The binder covered a surface made mostly of loops on bacterial 2-C-methyl-D-erythritol 2,4-cyclodiphosphate synthase, an enzyme of isoprenoid biosynthesis. Small nonpolar side chains and exposed backbone lay there among a few bulkier hydrophobic residues and scattered charges.

Target sequence: MSSVTASNPATSCRIGLGYDIHKTGPGDHVWLGGVKIDAAFSLVGHSDADVLLHAVTDAILGALGDADIGHYFPPSDEQNRHRKSSDFVRFAAERMQSAGYKIGNVDCNVICELPRIAPVREVVRESLADLLGASKSQVSVKGRTNEKQDAVGEGRAVVCQAIVLLVPAT

Starting binder sequence: NEEAEEVKEKLEFAIDMYPMGIELNMDWLEEIAENSDDEEEFEETLEIFVKVVKKYSKKIKKYGKKYLKLLKQ

Computed backbone of the complex, before any changes:
Amino acid sequence: MSSVTASNPATSCRIGLGYDIHKTGPGDHVWLGGVKIDAAFSLVGHSDADVLLHAVTDAILGALGDADIGHYFPPSDEQNRHRKSSDFVRFAAERMQSAGYKIGNVDCNVICELPRIAPVREVVRESLADLLGASKSQVSVKGRTNEKQDAVGEGRAVVCQAIVLLVPAT
Amino acid sequence: NEEAEEVKEKLEFAIDMYPMGIELNMDWLEEIAENSDDEEEFEETLEIFVKVVKKYSKKIKKYGKKYLKLLKQ
Repeated sequence: MSSVTASNPATSCRIGLGYDIHKTGPGDHVWLGGVKIDAAFSLVGHSDADVLLHAVTDAILGALGDADIGHYFPPSDEQNRHRKSSDFVRFAAERMQSAGYKIGNVDCNVICELPRIAPVREVVRESLADLLGASKSQVSVKGRTNEKQDAVGEGRAVVCQAIVLLVPAT
Repeated sequence: NEEAEEVKEKLEFAIDMYPMGIELNMDWLEEIAENSDDEEEFEETLEIFVKVVKKYSKKIKKYGKKYLKLLKQ
């Protein structure tokens, strides 16, 4: 049968997982979830290095059974070196919508010793919800340390994980 | 009160970030000095280090004074 008649909500829901890591470098702020956050360092990358948006982007693409960010935005392509991370999220959201899905919910971890996520959690939730076309109640952003273990625990990297549920848009 | 708690949280954040910022920037400056002839990269990193130290020193002083005033209420 055609794709128009194929979906059953129970069989059409999809789960995606995203993970990203960026090392810290000289700077005075980080971008997380599209929000500029004061810090004693910045994240190293070609653009705003928004590790949370990258993880969310890959989670959405993964839920679609699609390729990851690197397939569509190879770092070797000069055009991608200055792209905002919100462009990646918008790309993934457009593909999600074209496939007939919308966000069910999104659950994220931000793993770093600093900055503390709790004071900015609500602003980050709202920013991420706006980027995804979702309500704030569909987005969870949790901060935790790595208990001073490895590069993350030493303040040399920030890790983000994201899991997304996609549901039929109808 | 809620204002005092908010200022205390900002003070604690700055107190936590200050030593981490110092440690990280010293490590980066040492790496550049040991592994690079790029004087411009070293100077840029040093300027950022100085900026970060000044920023958090000012925040600690600002929020420390404000917190003390709020506790006197």

All structures and binding outcomes described here came from computation, not from measurement.

The binder, 73 residues long, presented two helices. On the first, Phe13, Met17, Met20, Leu24 and Trp28 formed a nonpolar stripe across target residues including Pro115, Leu114, Gly155, Phe41 and Pro26, while Glu12 and Asp16 paired with target Arg116. The second lay along target Pro26 to Asp28 and Asp38 to Ala40, with lysines facing both aspartates. Each variant was compared with the parent sequence, meaning the best design up to that point.

## Variant 1: I15T/E23K/Y56W

With I15T/E23K/Y56W, predicted affinity increased. Binder positions 15 and 23, on the first helix, had no lasting target contact before or after. On the second helix, Trp56 kept the tyrosine's contacts with target Ala39 and Ala40, including a hydrogen bond to the Ala39 backbone, but traded a hydrogen bond to target Asp38 for packing against it. No single edit could be credited, and all three entered the parent sequence.

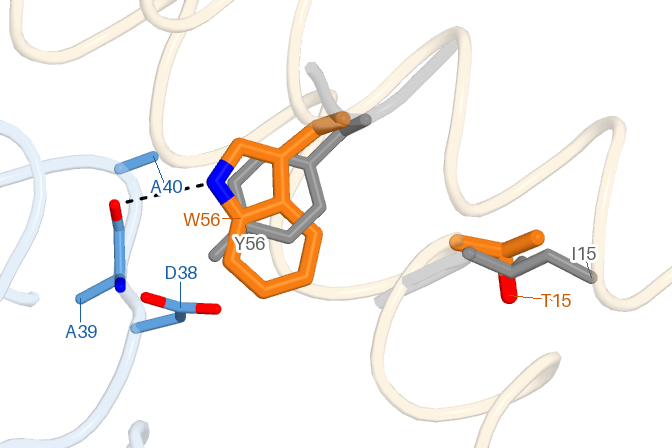
Y56W and I15T with target Asp38, Ala39 and Ala40, showing old side chains in gray, new ones in orange and target residues in blue. These views use one predicted model apiece and draw its polar contacts as dashes; the discussion ignores those that don't recur across predictions.

## Variant 2: M17R/L24M/K55R

M17R/L24M/K55R was strongly disfavored by the calculation. Binder Met17 had nestled among target Ala39, Ala40, Phe41, Leu114 and Pro115. Arginine kept only Leu114 of these, forming a salt bridge with target Glu113 but approaching the like charge of target Lys148. Binder Met24 preserved the leucine's contacts, while Arg55 lost the salt bridge to target Asp38. Placing a charge in a nonpolar site was a plausible cost, though the edits were not separated.

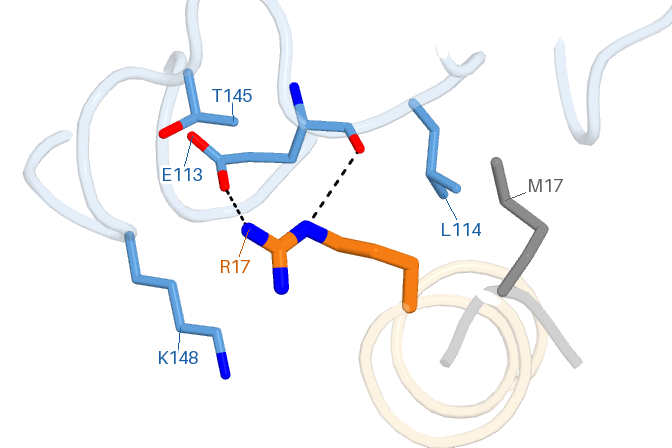
M17R with target Glu113, Leu114, Thr145 and Lys148, the old binder laid onto the new pose.

## Variant 3: F13Y

The single edit F13Y made the modelled interaction much stronger. Binder Phe13 had rested against target Leu114, Pro115 and Arg116. Tyrosine retained all of this, and its hydroxyl added a hydrogen bond to the backbone of target Asp38. The gain probably came from satisfying a backbone polar group without giving up any ring packing. Tyr13 was carried forward.

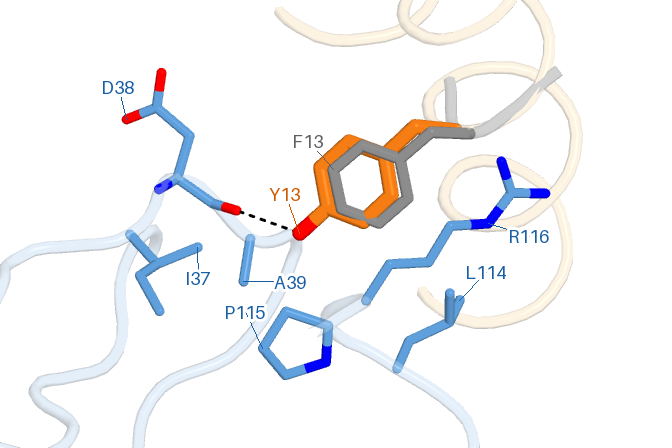
F13Y with target Ile37 to Ala39 and Leu114 to Arg116.

## Variant 4: L24S

Predicted affinity decreased sharply with L24S. Binder Leu24 had lain against target Phe41 and Gly155, whereas serine made no sustained contact. A short polar side chain presumably left this nonpolar patch uncovered, and the parent sequence kept leucine.

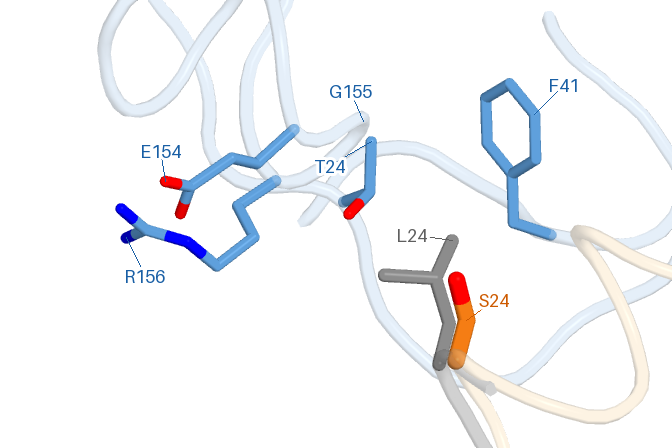
L24S with target Thr24, Phe41 and Glu154 to Arg156.

## Variant 5: N25H/W28F/I48R

N25H/W28F/I48R was expected to hurt binding. Binder Trp28 had spanned target Thr24, Gly25, Pro26 and Phe41, and the smaller phenylalanine no longer reached Phe41. Binder His25 gained contact with target Pro26, while Arg48 hydrogen-bonded to that proline's backbone but lost target Gly27. The new contacts may not have repaid the lost packing, although no one edit could be blamed.

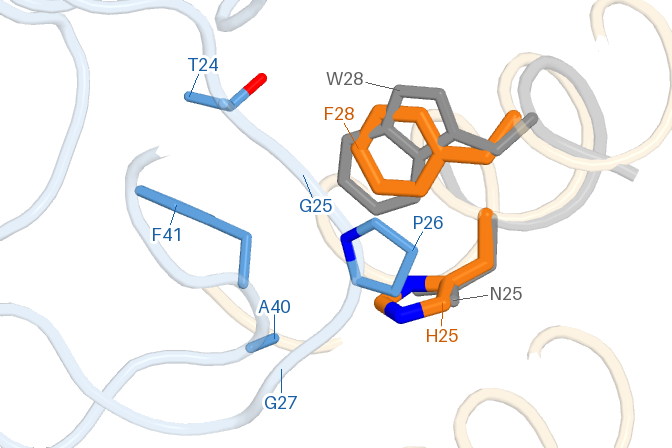
W28F and N25H with target Thr24 to Gly27, Ala40 and Phe41.

## Variant 6: Y13Q/D16E/W56Y

Y13Q/D16E/W56Y left predicted affinity essentially unchanged. Binder Gln13 gave up target Leu114, Pro115 and the Asp38 hydrogen bond, but bonded to the backbone of target Arg116. Binder Glu16 kept the salt bridge to that arginine, and Tyr56 still covered target Ala39 and Ala40. A different backbone hydrogen bond may have compensated for losing the ring at position 13, helped perhaps by binder Met17 reaching target Pro115. The parent sequence stayed as it was.

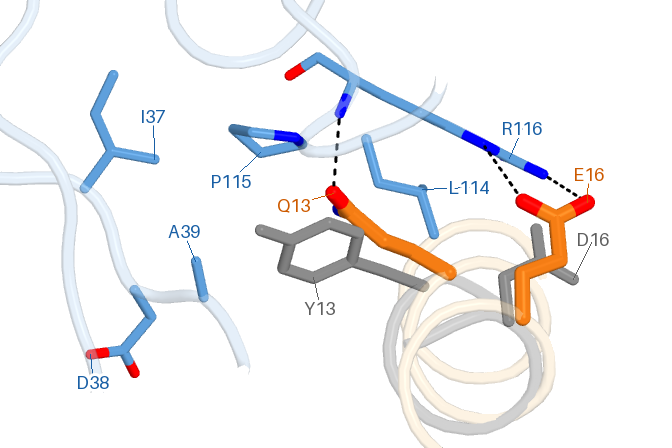
Y13Q and D16E with target Ile37 to Ala39 and Leu114 to Arg116.

## Variant 7: Y13W

Y13W was predicted to destabilize the complex. The binder's larger ring reached target Ile37, Pro119 and Val120 and kept Pro115 and Arg116, but it left Leu114 and made no backbone hydrogen bond. This suggested that a well-placed polar group mattered more at position 13 than extra hydrophobic surface.

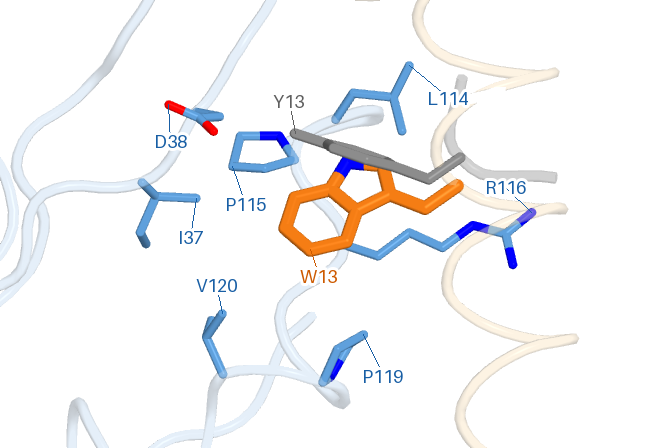
Y13W with target Ile37, Asp38, Leu114 to Arg116, Pro119 and Val120.

## Variant 8: T45V

The calculation was indifferent to T45V. On the binder's second helix, threonine and valine both touched target Pro26. The two have nearly the same shape, so the hydroxyl appeared to contribute little. The edit was not kept.

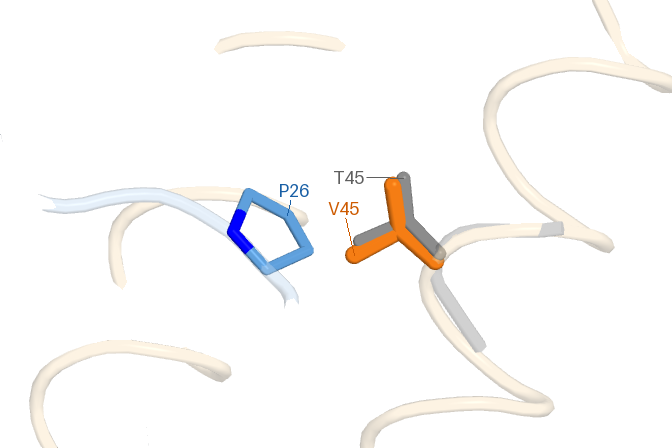
T45V with target Pro26.

## Variant 9: W28T

With W28T, the modelled interaction became weaker. Binder Thr28 touched only target Pro26, losing Thr24, Gly25 and Phe41. Binder Met20 and Leu24 picked up those residues, but Leu24 left target Gly155, and binder Trp56 lost its backbone hydrogen bond. Neighboring side chains apparently could not replace a broad ring lying across this stretch of the target.

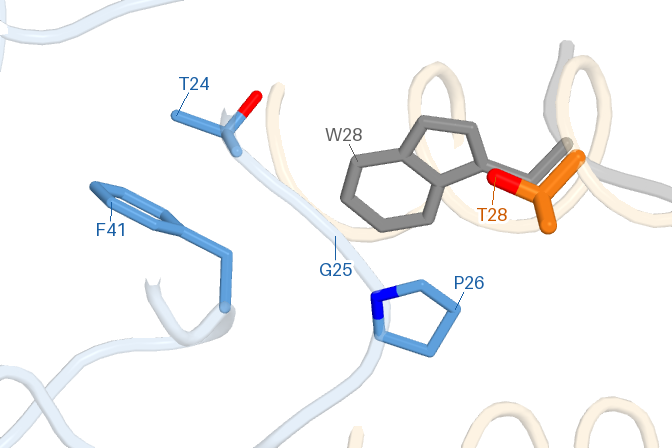
W28T with target Thr24 to Pro26 and Phe41.

## Variant 10: L24I

L24I was disfavored by the calculation. Binder Ile24 kept target Phe41 but met Thr24 and Gly25 in place of Gly155. Farther along the helix, binder Tyr13 lost its hydrogen bond to target Asp38. Isoleucine matches leucine in size but branches closer to the backbone, so the site seemed to select for shape as well as hydrophobicity.

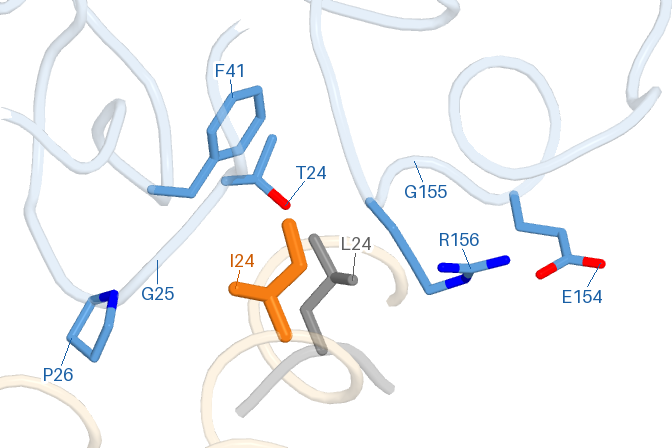
L24I with target Thr24 to Pro26, Phe41 and Glu154 to Arg156.

## Variant 11: G21L/I48S/K55L

G21L/I48S/K55L was expected to hurt binding considerably. Binder Gly21 had only grazed target Ala40, whereas leucine pressed against Ala40 and Leu114. Binder Ser48 lost target Pro26, and Leu55 lost both the salt bridge to target Asp38 and a hydrogen bond to the Asp28 backbone. The whole binder shifted, taking Tyr13 away from target Asp38 and Pro115. Added bulk at position 21 may have displaced the first helix just as the second lost its anchors.

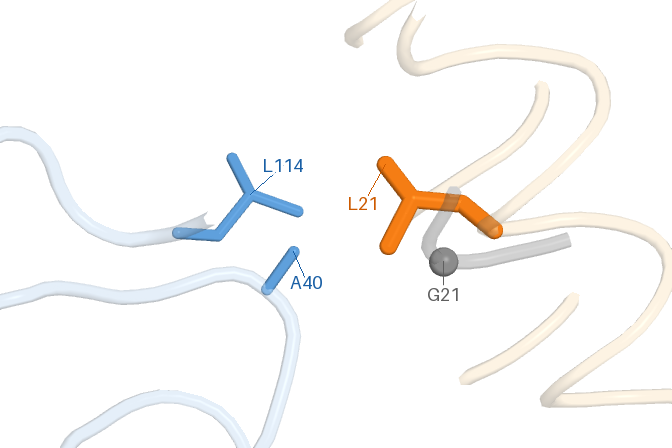
G21L with target Ala40 and Leu114.

## Variant 12: W56Y

Restoring tyrosine with W56Y had no appreciable effect on the modelled interaction. Binder Tyr56 regained the hydrogen bond to target Asp38 and, like tryptophan, covered Ala39 and Ala40 while bonding to the Ala39 backbone. Either ring seemed adequate, which cast doubt on Y56W as the source of the first variant's gain. Trp56 remained in the parent sequence.

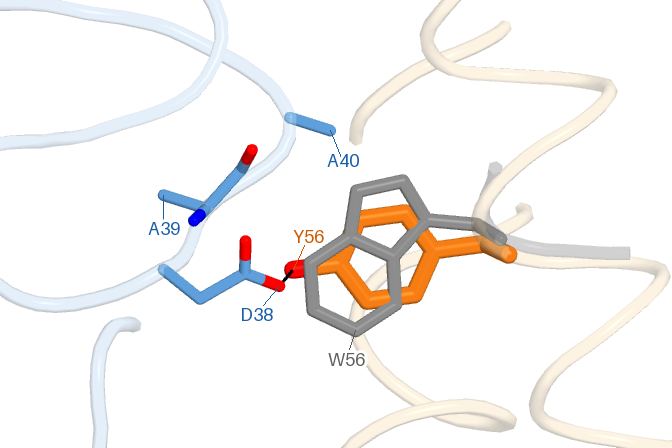
W56Y with target Asp38, Ala39 and Ala40.

## Variant 13: W28T/I48T/W56A

For W28T/I48T/W56A, predicted affinity decreased steeply. The binder could not be placed reliably on the target, so no new contacts could be read. In the parent sequence, Trp28 and Ile48 had both met target Pro26, while Trp56 covered target Asp38 to Ala40. Shrinking all three probably removed too much packing to define a binding position.

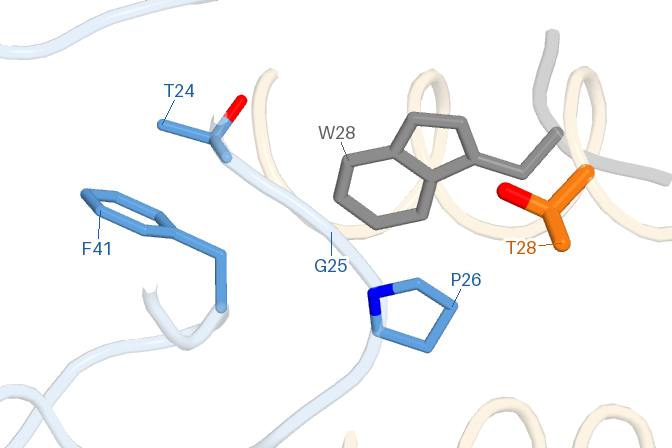
W28T with target Thr24 to Pro26 and Phe41.

## Variant 14: E12M/Y13F/D16E

E12M/Y13F/D16E was predicted to destabilize the complex greatly. Binder Met12 lost the salt bridge to target Arg116, though Glu16 maintained its own. Binder Phe13 kept the ring packing but could not hydrogen-bond to target Asp38. Given the large effect of F13Y alone, the missing hydroxyl was the likeliest cause, although the other edits may have contributed.

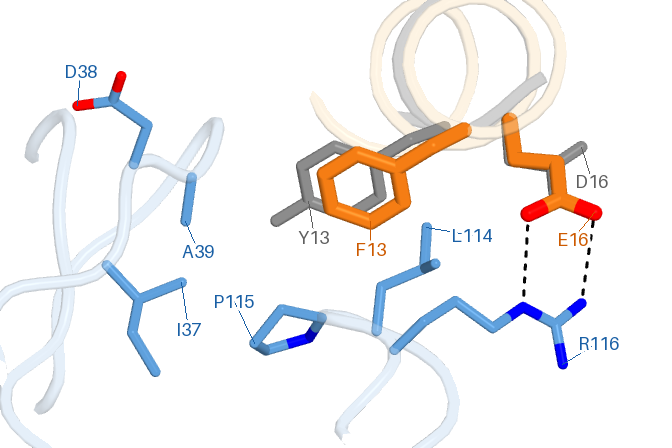
Y13F and D16E with target Ile37 to Ala39 and Leu114 to Arg116.

## Variant 15: Y13N/M17Q/M20R

The modelled interaction was far weaker after Y13N/M17Q/M20R. Binder Asn13, shorter than glutamine, only brushed target Leu114 and Arg116 and formed no hydrogen bond. Binder Gln17 bonded to the backbone of target Ala40 but lost Phe41, and Arg20 kept target Leu114 but lost Gly155. Together, these polar replacements probably stripped too much nonpolar contact from the first helix.

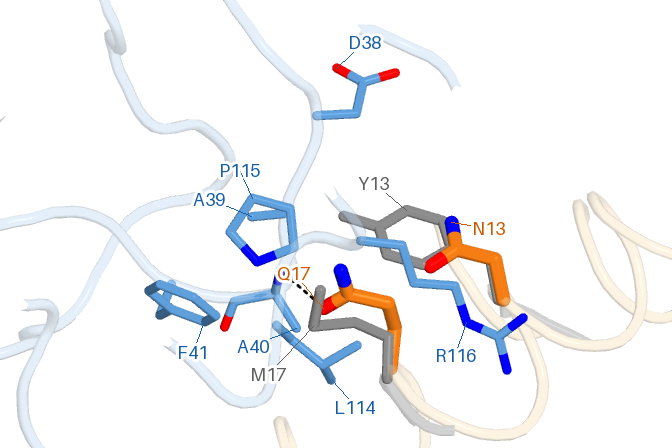
M17Q and Y13N with target Asp38 to Phe41 and Leu114 to Arg116.

## Variant 16: P19K

P19K was favored by the calculation. Neither proline nor lysine at binder position 19 held a contact with the target, so the effect was presumably indirect. Proline disrupts a helix's backbone hydrogen bonding, and replacing it may have let the first helix settle differently. Binder Met17 gained target Pro115, Met20 gained target Glu154, and the Tyr13 hydrogen bond moved from the backbone of target Asp38 to that of Arg116. Binder Glu12 lost its salt bridge. The edit was kept.

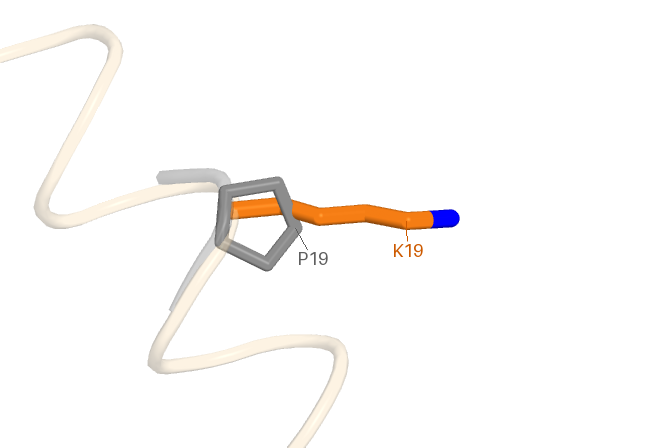
P19K, with no target residue close enough to be drawn.

## The resulting binder and its target

The best design overall combined F13Y/I15T/P19K/E23K/Y56W. Its predicted affinity was far higher than that of the starting binder, and its interface was modelled with confidence. In this model, binder Lys23 also reached the backbone of target Glu154.

Final binder sequence: NEEAEEVKEKLEYATDMYKMGIKLNMDWLEEIAENSDDEEEFEETLEIFVKVVKKWSKKIKKYGKKYLKLLKQ

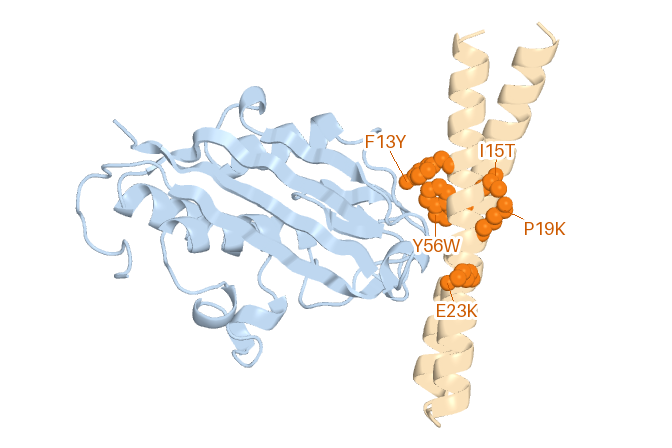
The whole final complex, with the target in pale blue, the binder in pale orange and side chains that differ from the start as orange spheres.

The predictions favored a first helix free of the proline at position 19 and carrying a continuous nonpolar stripe: Met17 and Met20 around target Leu114, Leu24 against target Phe41 and Gly155, and Trp28 across target Thr24 to Pro26. Binder position 13 did best with a side chain able to hydrogen-bond to the target backbone. Tyrosine did so while packing against target Leu114 to Arg116, and glutamine was tolerated alongside other edits.

On the second helix, the favored designs had tryptophan or tyrosine at position 56 over target Ala39 and Ala40, and isoleucine at 48 by target Pro26, while threonine and valine served equally at 45. They also kept binder Asp16 opposite target Arg116 and Lys55 opposite target Asp38, whereas the Glu12 salt bridge appeared dispensable.

The calculations argued against phenylalanine or tryptophan at binder position 13, serine or isoleucine at 24, and shrinking Trp28. With less certainty, because these edits came only in combinations, they also disfavored polar or charged residues at 17, 20 and 48, bulk at 21, and replacing Lys55.